The binder covers a surface of the target, a PTS EIIA type-2 domain-containing protein from Bacilli, where a helix with exposed hydrophobic side chains runs beside loops bearing polar, charged and aromatic groups.

Target sequence: MEFTLDNILLNCHAKEKKELLSIIADHAERIGVSTDSRALFTDFIAREEEGMTGLQDGFAIPHAKSSAVNQVTVFYVRNESVLFDWETFDEQGVKHIFALLVPIAEQGTKHIEMLSKLATALMEDHFKQKVSNSMNEQELADVIEQAMNGVEVE

Starting sequence of the 70-residue minibinder: LRNFDAEKVGMTKEEFVRVAEEFIRAADGKATEEKKDILVRYALEQPNVNADNLVLYLAAAYVRYKRARQ

This is the structural model for those sequences.
Amino acid sequence: MEFTLDNILLNCHAKEKKELLSIIADHAERIGVSTDSRALFTDFIAREEEGMTGLQDGFAIPHAKSSAVNQVTVFYVRNESVLFDWETFDEQGVKHIFALLVPIAEQGTKHIEMLSKLATALMEDHFKQKVSNSMNEQELADVIEQAMNGVEVE
Amino acid sequence: LRNFDAEKVGMTKEEFVRVAEEFIRAADGKATEEKKDILVRYALEQPNVNADNLVLYLAAAYVRYKRARQ
Repeated sequence: MEFTLDNILLNCHAKEKKELLSIIADHAERIGVSTDSRALFTDFIAREEEGMTGLQDGFAIPHAKSSAVNQVTVFYVRNESVLFDWETFDEQGVKHIFALLVPIAEQGTKHIEMLSKLATALMEDHFKQKVSNSMNEQELADVIEQAMNGVEVE
Repeated sequence: LRNFDAEKVGMTKEEFVRVAEEFIRAADGKATEEKKDILVRYALEQPNVNADNLVLYLAAAYVRYKRARQ
């Protein structure tokens, strides 16, 4: 998976979870990985209704299996404020979002693989610190690409 | 992993264990039988565990596991 500046959204000003997911869906259509931002948004919401996507330390992994997605895509998104309407396992709210978009054709195998890579990377304090503290989009893209392509050292 | 119901979960027992081992090794460095038993049991006790939510339930179990050891 290639991770570029198009995969990084800093300085978002969403006031609630649904607004942030809408921003992500619109961006996905803008850069051509989604063919229909409203369908993608609906699929995000449907997944959120199935259960929690928030983890810990301000991180969440919203994800969608969608016919409106044409390639497996990950976005890192940072919201300016903490979103407390996003349920998490540690009840600290969400500020850092890794959104996973998966085409319907790949939902069984690639979905589990990518979700597992994201969740395990987010259990590493070093990775979380690098992502949380970076103000450099290229640095963020490089760090996340390495984590997603299995170049990380444990 | 007694009483594992692969059809209900939507994945084989072997896939489930492999995902759990990979998660624990990445998160904590060592996938001991004790850690596997604790995290897997927690995930299987959650309603509607399946391939789509397993990793997030394992993450929740790990957060609880770490907090209990502080």

At the start, binder helix 1 rests against target Ile112, Ala119, Thr120 and Met123. Binder helix 3 lies against the same target helix and also reaches the target loops at Leu55, Gln56 and Phe89. All structures and binding effects described here are computed predictions rather than measurements. Each candidate makes its substitutions in the running best, the best predicted binder up to that point.

## Candidate 1

Changing valine 40 to serine, asparagine 48 to glycine and tyrosine 62 to phenylalanine leaves predicted binding about the same. Binder positions 40 and 48 make no lasting target contact before or after. At position 62 in helix 3, either ring rests on target Met123, suggesting that the hydroxyl adds little. The starting design remains the running best.

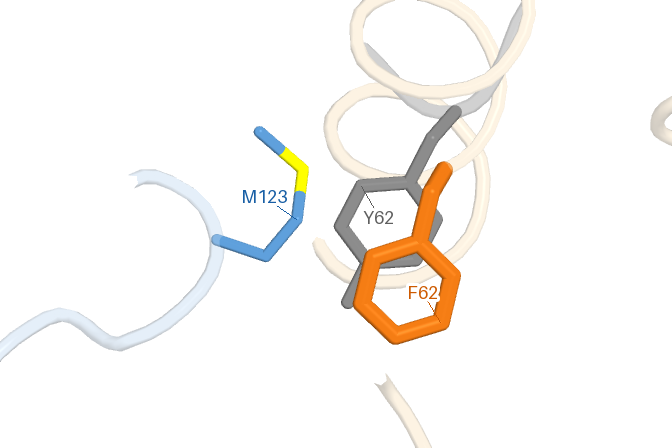
Tyrosine 62 to phenylalanine beside target Met123, with the old side chain gray, the new one orange and the target residue blue. The close-ups each come from a single predicted structure, whose polar contacts are dashed; the text counts only contacts that most of the models share.

## Candidate 2

With threonine 32 to arginine and tyrosine 57 to histidine, predicted binding is much stronger. Neither old side chain engages the target steadily, whereas Arg32 in binder helix 2 reaches target Met123 and His57 in helix 3 meets target Phe89. The binder also shifts, bringing its Glu33 and Lys36 into hydrogen bonds with target Thr120. Recruiting helix 2 may explain the gain, but the substitutions cannot be credited separately. Both are carried forward.

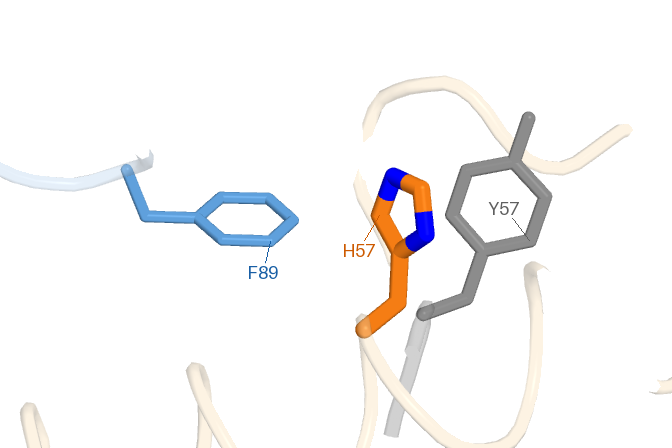
Tyrosine 57 to histidine beside target Phe89.

## Candidate 3

Lysine 36 to alanine and tyrosine 65 to tryptophan give a much better predicted binder. Binder position 36 trades hydrogen bonds to target Ser116 and Thr120 for packing against target Lys117 and Thr120, and binder Lys35 settles onto target Thr120 and Met123. Removing a long, positive side chain near a target lysine plausibly lets the helices fit together better. Position 65 has no lasting target contact in either form, though an indirect effect is possible. Both substitutions enter the running best.

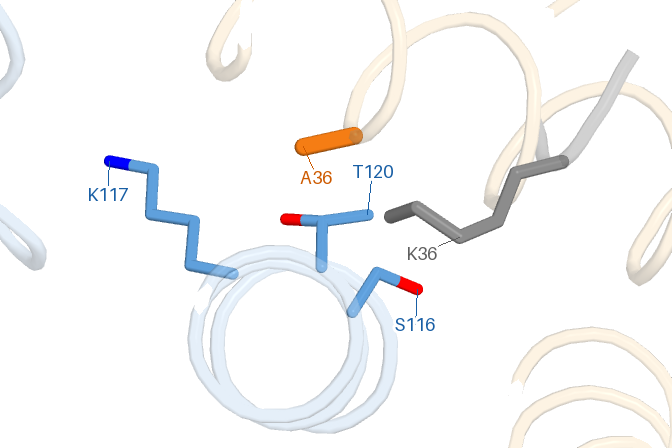
Lysine 36 to alanine near target Ser116, Lys117 and Thr120, with the old binder overlaid on the new pose.

## Candidate 4

Predicted binding is much weaker after glutamate 33 to glutamine, leucine 39 to tyrosine and arginine 67 to phenylalanine. Binder Gln33 gains hydrogen bonds to target Ser116 and Thr120, but Tyr39 loses the leucine's contact with target Ser116. Binder Phe67, being uncharged, cannot keep the salt bridges to target Asp57 and Asp125. Either loss could outweigh the new bonds, and the candidate is dropped.

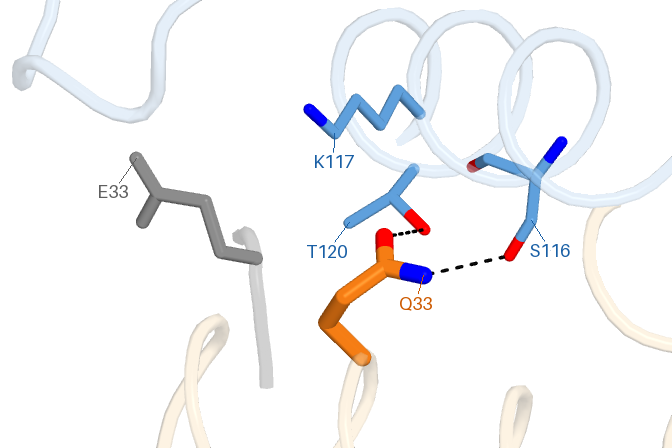
Glutamate 33 to glutamine near target Ser116, Lys117 and Thr120, with the old binder overlaid on the new pose.

## Candidate 5

Lysine 8 to arginine with leucine 44 to arginine makes a much poorer predicted binder. Binder position 8 only grazes the target either way. Binder Leu44 lies against target Thr109 and Ile112, whereas arginine merely brushes them, and binder Ala51 also loses hold of target Ile112. A charged group probably suits this hydrophobic patch poorly. Neither substitution is kept.

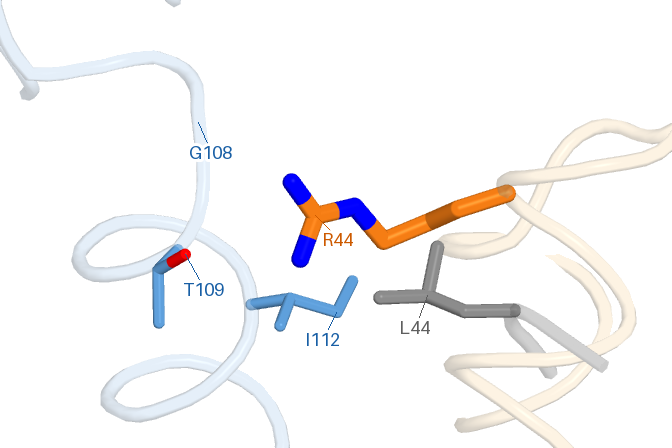
Leucine 44 to arginine near target Gly108, Thr109 and Ile112, with the old binder overlaid on the new pose.

## Candidate 6

Phenylalanine 4 to tyrosine, alanine 31 to serine and valine 40 to alanine make predicted binding stronger. Binder position 40 exchanges packing on target Ile112 and Glu113 for a backbone hydrogen bond to target Ser116, while binder Asp52 gains a hydrogen bond to target His63. Binder Tyr4 loses the contact with target Phe89, and Ser31 only skims target Glu152. The new polar contacts may outweigh the lost packing, though no substitution is isolated. All three are carried forward.

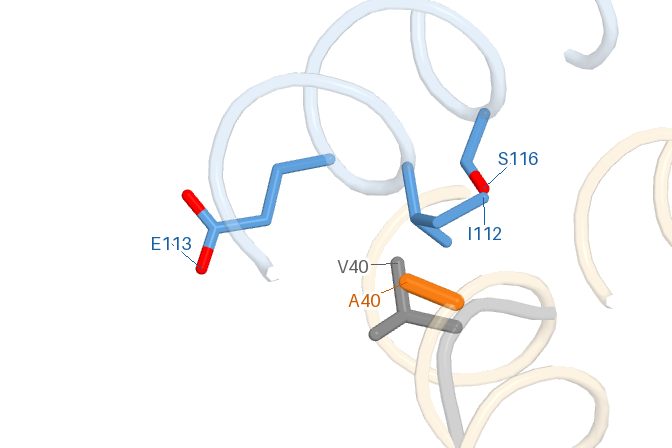
Valine 40 to alanine beside target Ile112, Glu113 and Ser116.

## Candidate 7

Asparagine 3 to leucine, glutamate 33 to arginine and alanine 36 to glutamate yield a comparable predicted binder. Binder Leu3 still touches target Phe89, and position 33 stays peripheral. Binder Glu36 keeps the alanine's packing and adds a salt bridge to target Lys117, so a longer side chain seems acceptable here when its charge complements the target. The running best is unchanged.

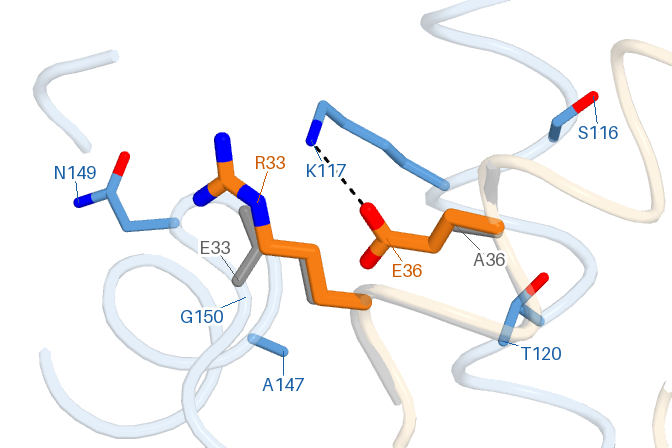
Alanine 36 to glutamate and glutamate 33 to arginine, with target Lys117, Thr120, Asn149 and Gly150.

## Candidate 8

Predicted binding holds level with leucine 44 to isoleucine and asparagine 50 to alanine. Binder Ile44 covers target Thr109 and Ile112, which, set against the arginine result, suggests a preference for an aliphatic side chain here. Binder position 50 gives up only a glancing contact with target Glu50. Neither substitution is adopted.

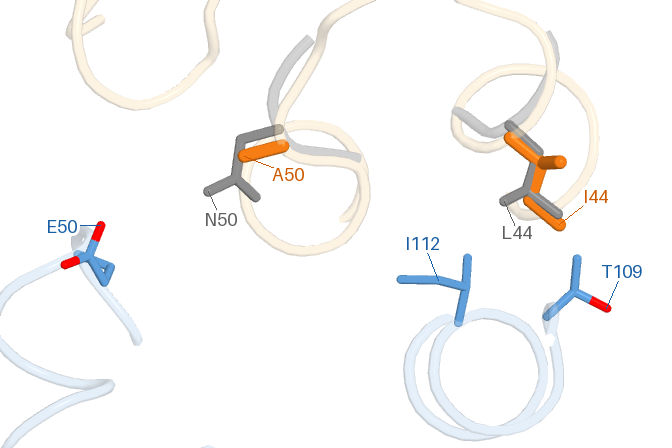
Leucine 44 to isoleucine and asparagine 50 to alanine, with target Glu50, Thr109 and Ile112.

## Candidate 9

Changing alanine 36 to leucine and histidine 57 to tyrosine makes predicted binding much weaker. Binder Leu36 adds contact with target Ser116 and Tyr57 still meets target Phe89, so the direct contacts do not explain the drop. Binder Lys35 does leave target Thr120, a hint that the added bulk disturbs the fit nearby. The pair is discarded.

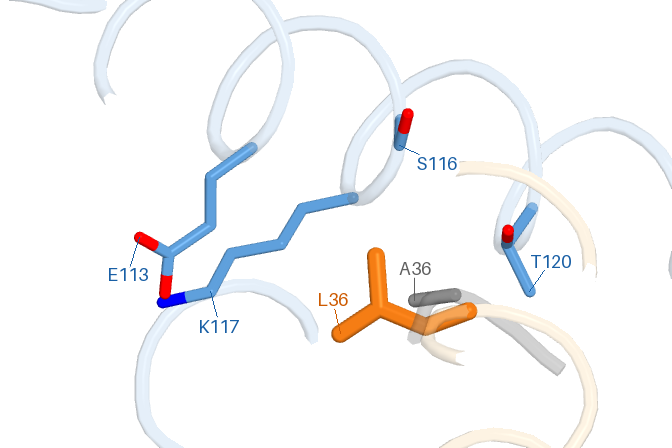
Alanine 36 to leucine among target Glu113, Ser116, Lys117 and Thr120.

## Candidate 10

The candidate with alanine 51 to phenylalanine and asparagine 53 to tyrosine is a poorer predicted binder. Binder Phe51 touches target Ile112, as alanine does. Binder Tyr53 rests on target Gly51 but gives up the asparagine's hydrogen bonds to target Arg47 and the backbone of target Glu50. A small polar group probably serves this site better than a ring, although crowding at position 51 could also contribute. The running best stands.

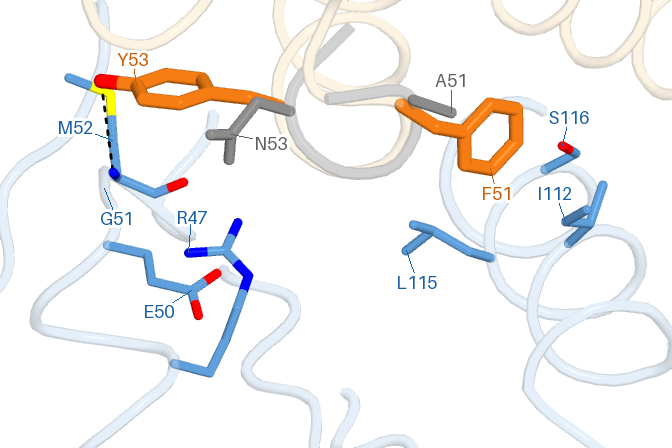
Asparagine 53 to tyrosine and alanine 51 to phenylalanine, with target Arg47, Glu50, Gly51 and Ile112.

## Candidate 11

Aspartate 52 to threonine, valine 63 to threonine and arginine 67 to glutamine leave predicted binding essentially unchanged. Binder Thr52 replaces the salt bridge to target Arg47 with a hydrogen bond and adds packing on target Ile112 and Leu115. Binder Thr63 keeps target Gln56 but loses Met123. Binder Gln67 gives up the salt bridges to target Asp57 and Asp125, perhaps offset by relief of repulsion from target Lys128. Those bridges thus seem dispensable, which shifts suspicion in candidate 4 toward binder Tyr39. Nothing is carried forward.

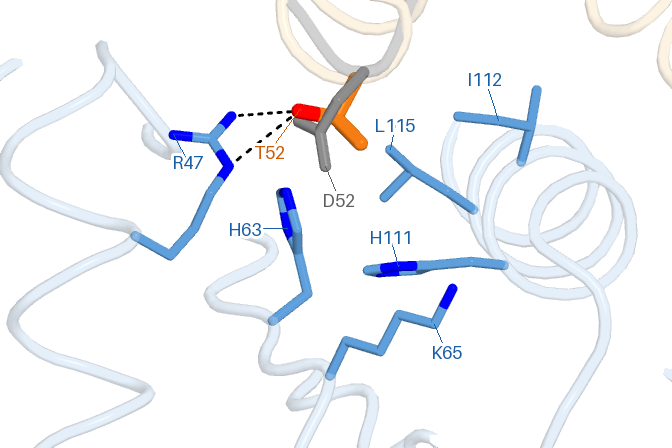
Aspartate 52 to threonine among target Arg47, His63, His111, Ile112 and Leu115.

## Candidate 12

With asparagine 53 to threonine, histidine 57 to isoleucine and valine 63 to tryptophan, predicted binding is much weaker. Binder Thr53 still bonds to target Arg47 but not to the target Glu50 backbone, and binder Ile57 stays on target Phe89. Binder Trp63 leaves target Met123 and extends to target Asp57 and Lys128, while binder Ala60 loses its backbone hydrogen bond to target Gln56. The indole may be too large for this polar edge, but any of the three could contribute, and none is kept.

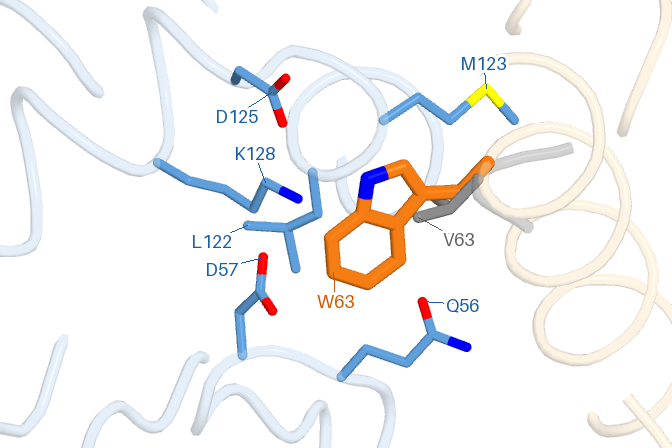
Valine 63 to tryptophan near target Gln56, Asp57, Met123 and Lys128.

## Candidate 13

Asparagine 3 to threonine and alanine 40 to valine produce a similar predicted binder. Binder Thr3 adds contact with target Met52, and Val40 regains target Ile112 and Glu113 in place of the backbone hydrogen bond. Binder Asp52 loses its salt bridge to target Arg47. Since valine returns without evident cost, alanine alone may not account for the gain in candidate 6. The running best stays.

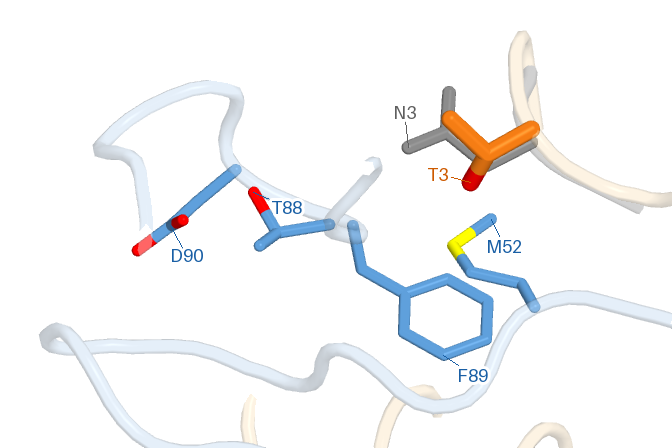
Asparagine 3 to threonine beside target Met52 and Phe89.

## Candidate 14

Lysine 35 to tyrosine, valine 55 to isoleucine and alanine 59 to methionine give a much poorer predicted binder. Yet each adds contacts: binder Tyr35 hydrogen-bonds to target Glu124, Ile55 reaches target Ile112, and Met59 extends among target Leu55, Ala119 and Leu122. These gains do not explain the result. One possibility is that methionine overfills a central site where alanine already meets target Met123. The set is dropped.

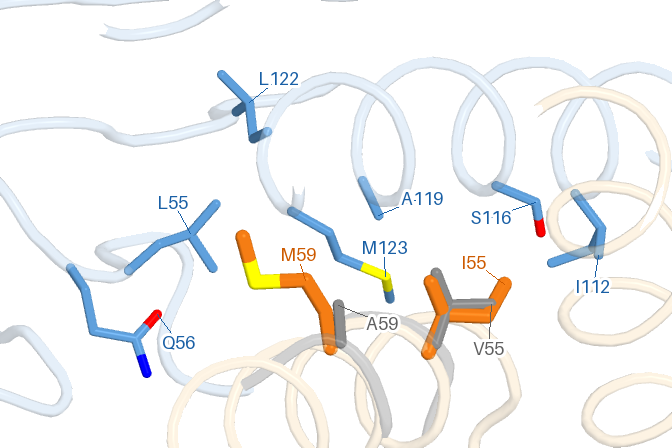
Alanine 59 to methionine and valine 55 to isoleucine, with target Leu55, Ile112, Ala119, Leu122 and Met123.

## Candidate 15

Predicted binding is about the same after asparagine 3 to glutamine and alanine 60 to glycine. The longer binder Gln3 reaches target Met52 and hydrogen-bonds to target Glu91. Binder Gly60 keeps the backbone bond to target Gln56 but has no methyl group to lay on target Phe89. The gain and loss may cancel, or both may be minor. Neither substitution is retained.

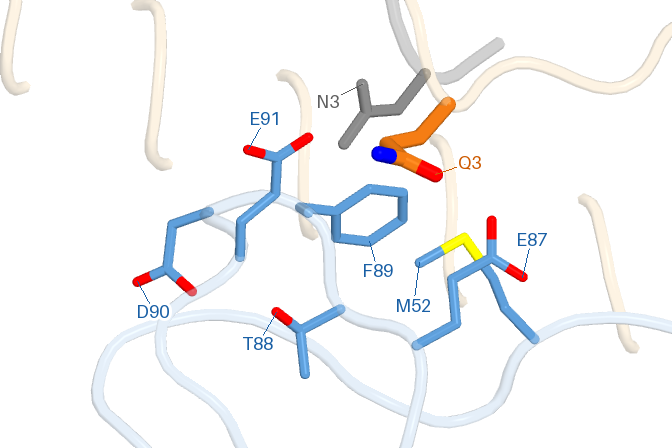
Asparagine 3 to glutamine near target Met52, Phe89 and Glu91.

## Candidate 16

Lysine 8 to arginine and glutamate 33 to arginine make no appreciable difference to predicted binding. Binder Arg8 settles against target Glu50 and Gly51, and Arg33 against target Gly150, but neither forms a salt bridge. Tolerance of Arg8 here supports the inference that binder Arg44 is the liability in candidate 5. The running best is unchanged.

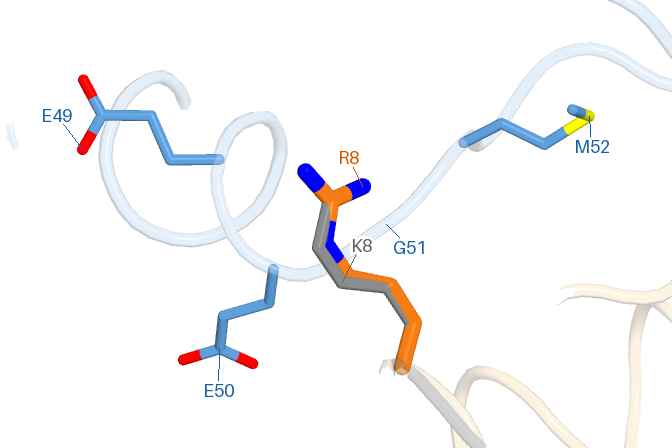
Lysine 8 to arginine beside target Glu50 and Gly51.

## Candidate 17

Combining asparagine 3 to leucine with valine 55 to isoleucine gives an equivalent predicted binder. Binder Leu3 remains on target Phe89, and Ile55 picks up target Ile112 as binder Ala51 releases it. Isoleucine therefore appears tolerable, leaving binder Tyr35 or Met59 as the likelier problem in candidate 14. The pair is not adopted.

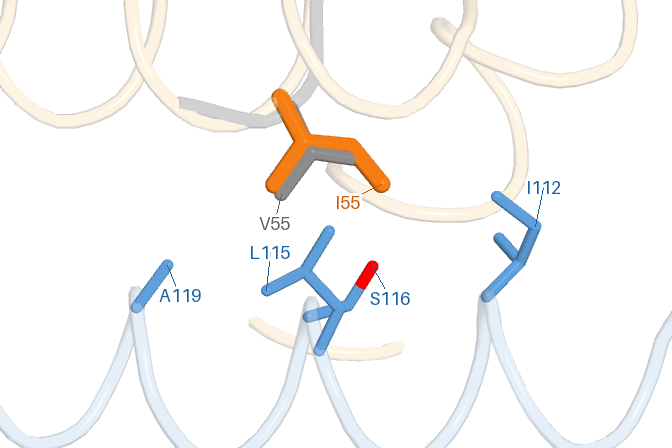
Valine 55 to isoleucine beside target Ile112 and Leu115.

## Candidate 18

Arginine 32 to lysine, aspartate 52 to glutamate and valine 63 to leucine leave predicted binding level. Binder Lys32 loses the salt bridge to target Glu124 and the hydrogen bonds to the target's tail, but binder Lys35 and Lys66 pair with that glutamate instead. Binder Glu52 trades polar bonds for packing, and Leu63 adds contact with target Leu55. The interface seems to absorb these conservative substitutions by rearranging. None is kept.

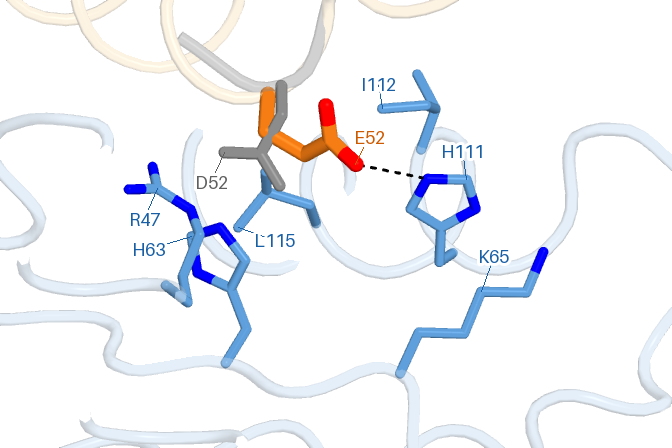
Aspartate 52 to glutamate among target Arg47, His63, His111, Ile112 and Leu115.

## Candidate 19

With leucine 39 to isoleucine and alanine 60 to phenylalanine, predicted binding is about the same. Binder Ile39 preserves the contact with target Ser116. Binder Phe60 lies against target Gln56 and Phe89, and its larger surface may make up for the lost backbone hydrogen bond. The running best stands.

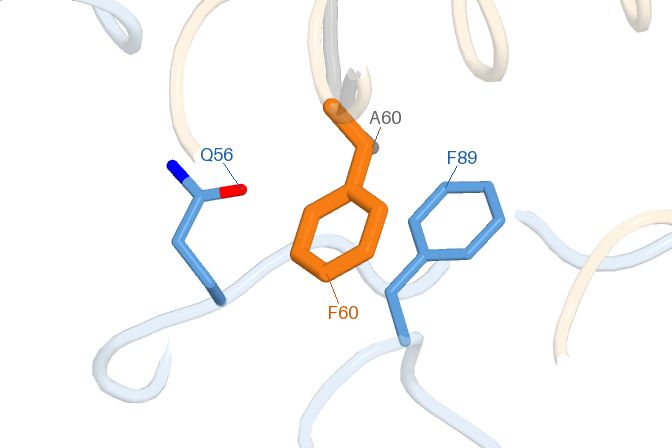
Alanine 60 to phenylalanine beside target Gln56 and Phe89.

## The resulting design

Candidate 6 is the best overall, with much stronger predicted binding than the start and a confidently modelled interface. It differs from the starting binder at Tyr4, Ser31, Arg32, Ala36, Ala40, His57 and Trp65.

Its sequence: LRNYDAEKVGMTKEEFVRVAEEFIRAADGKSREEKADILARYALEQPNVNADNLVLHLAAAYVRWKRARQ

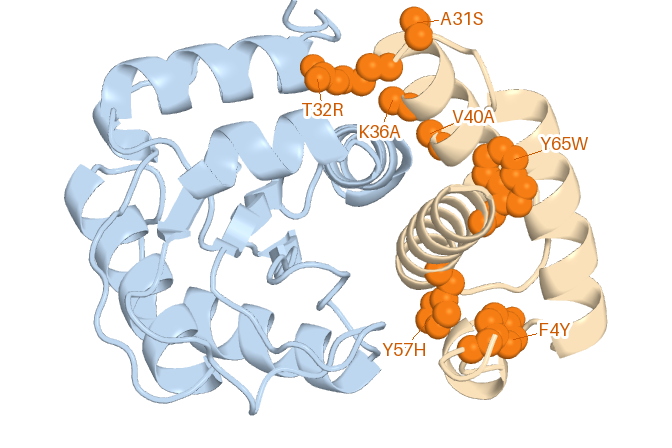
The whole final complex, with the target pale blue, the binder pale orange and the side chains that differ from the start as orange spheres.

The predictions favor a binder that sets both helix 2 and helix 3 against the target stretch from Ile112 to Met123. Because substitutions always come in groups, preferences at single positions are inferences. On binder helix 2, they point to a long basic residue at 32 near target Glu124, and alanine at 36 against target Lys117 and Thr120, with glutamate tolerated. Leucine or isoleucine suits binder positions 39 and 44, facing target Ser116 and Ile112 respectively.

On binder helix 3, the predictions favor asparagine at 53 for hydrogen bonds to target Arg47 and Glu50, histidine at 57 against target Phe89, alanine at 59 against target Met123, and a modest side chain at 63 by target Gln56. Binder positions 3, 52 and 60 accept varied replacements, and extra peripheral contacts bring no evident gain.

The substitutions to avoid are those implicated in weaker predicted binding: arginine at binder position 44, leucine at 36, tyrosine or isoleucine at 57, methionine at 59, and aromatic rings at 35, 39, 51, 53, 63 or 67. On this target, the predictions favor a close fit of compact side chains in the middle of the interface over bulk that merely adds contacts.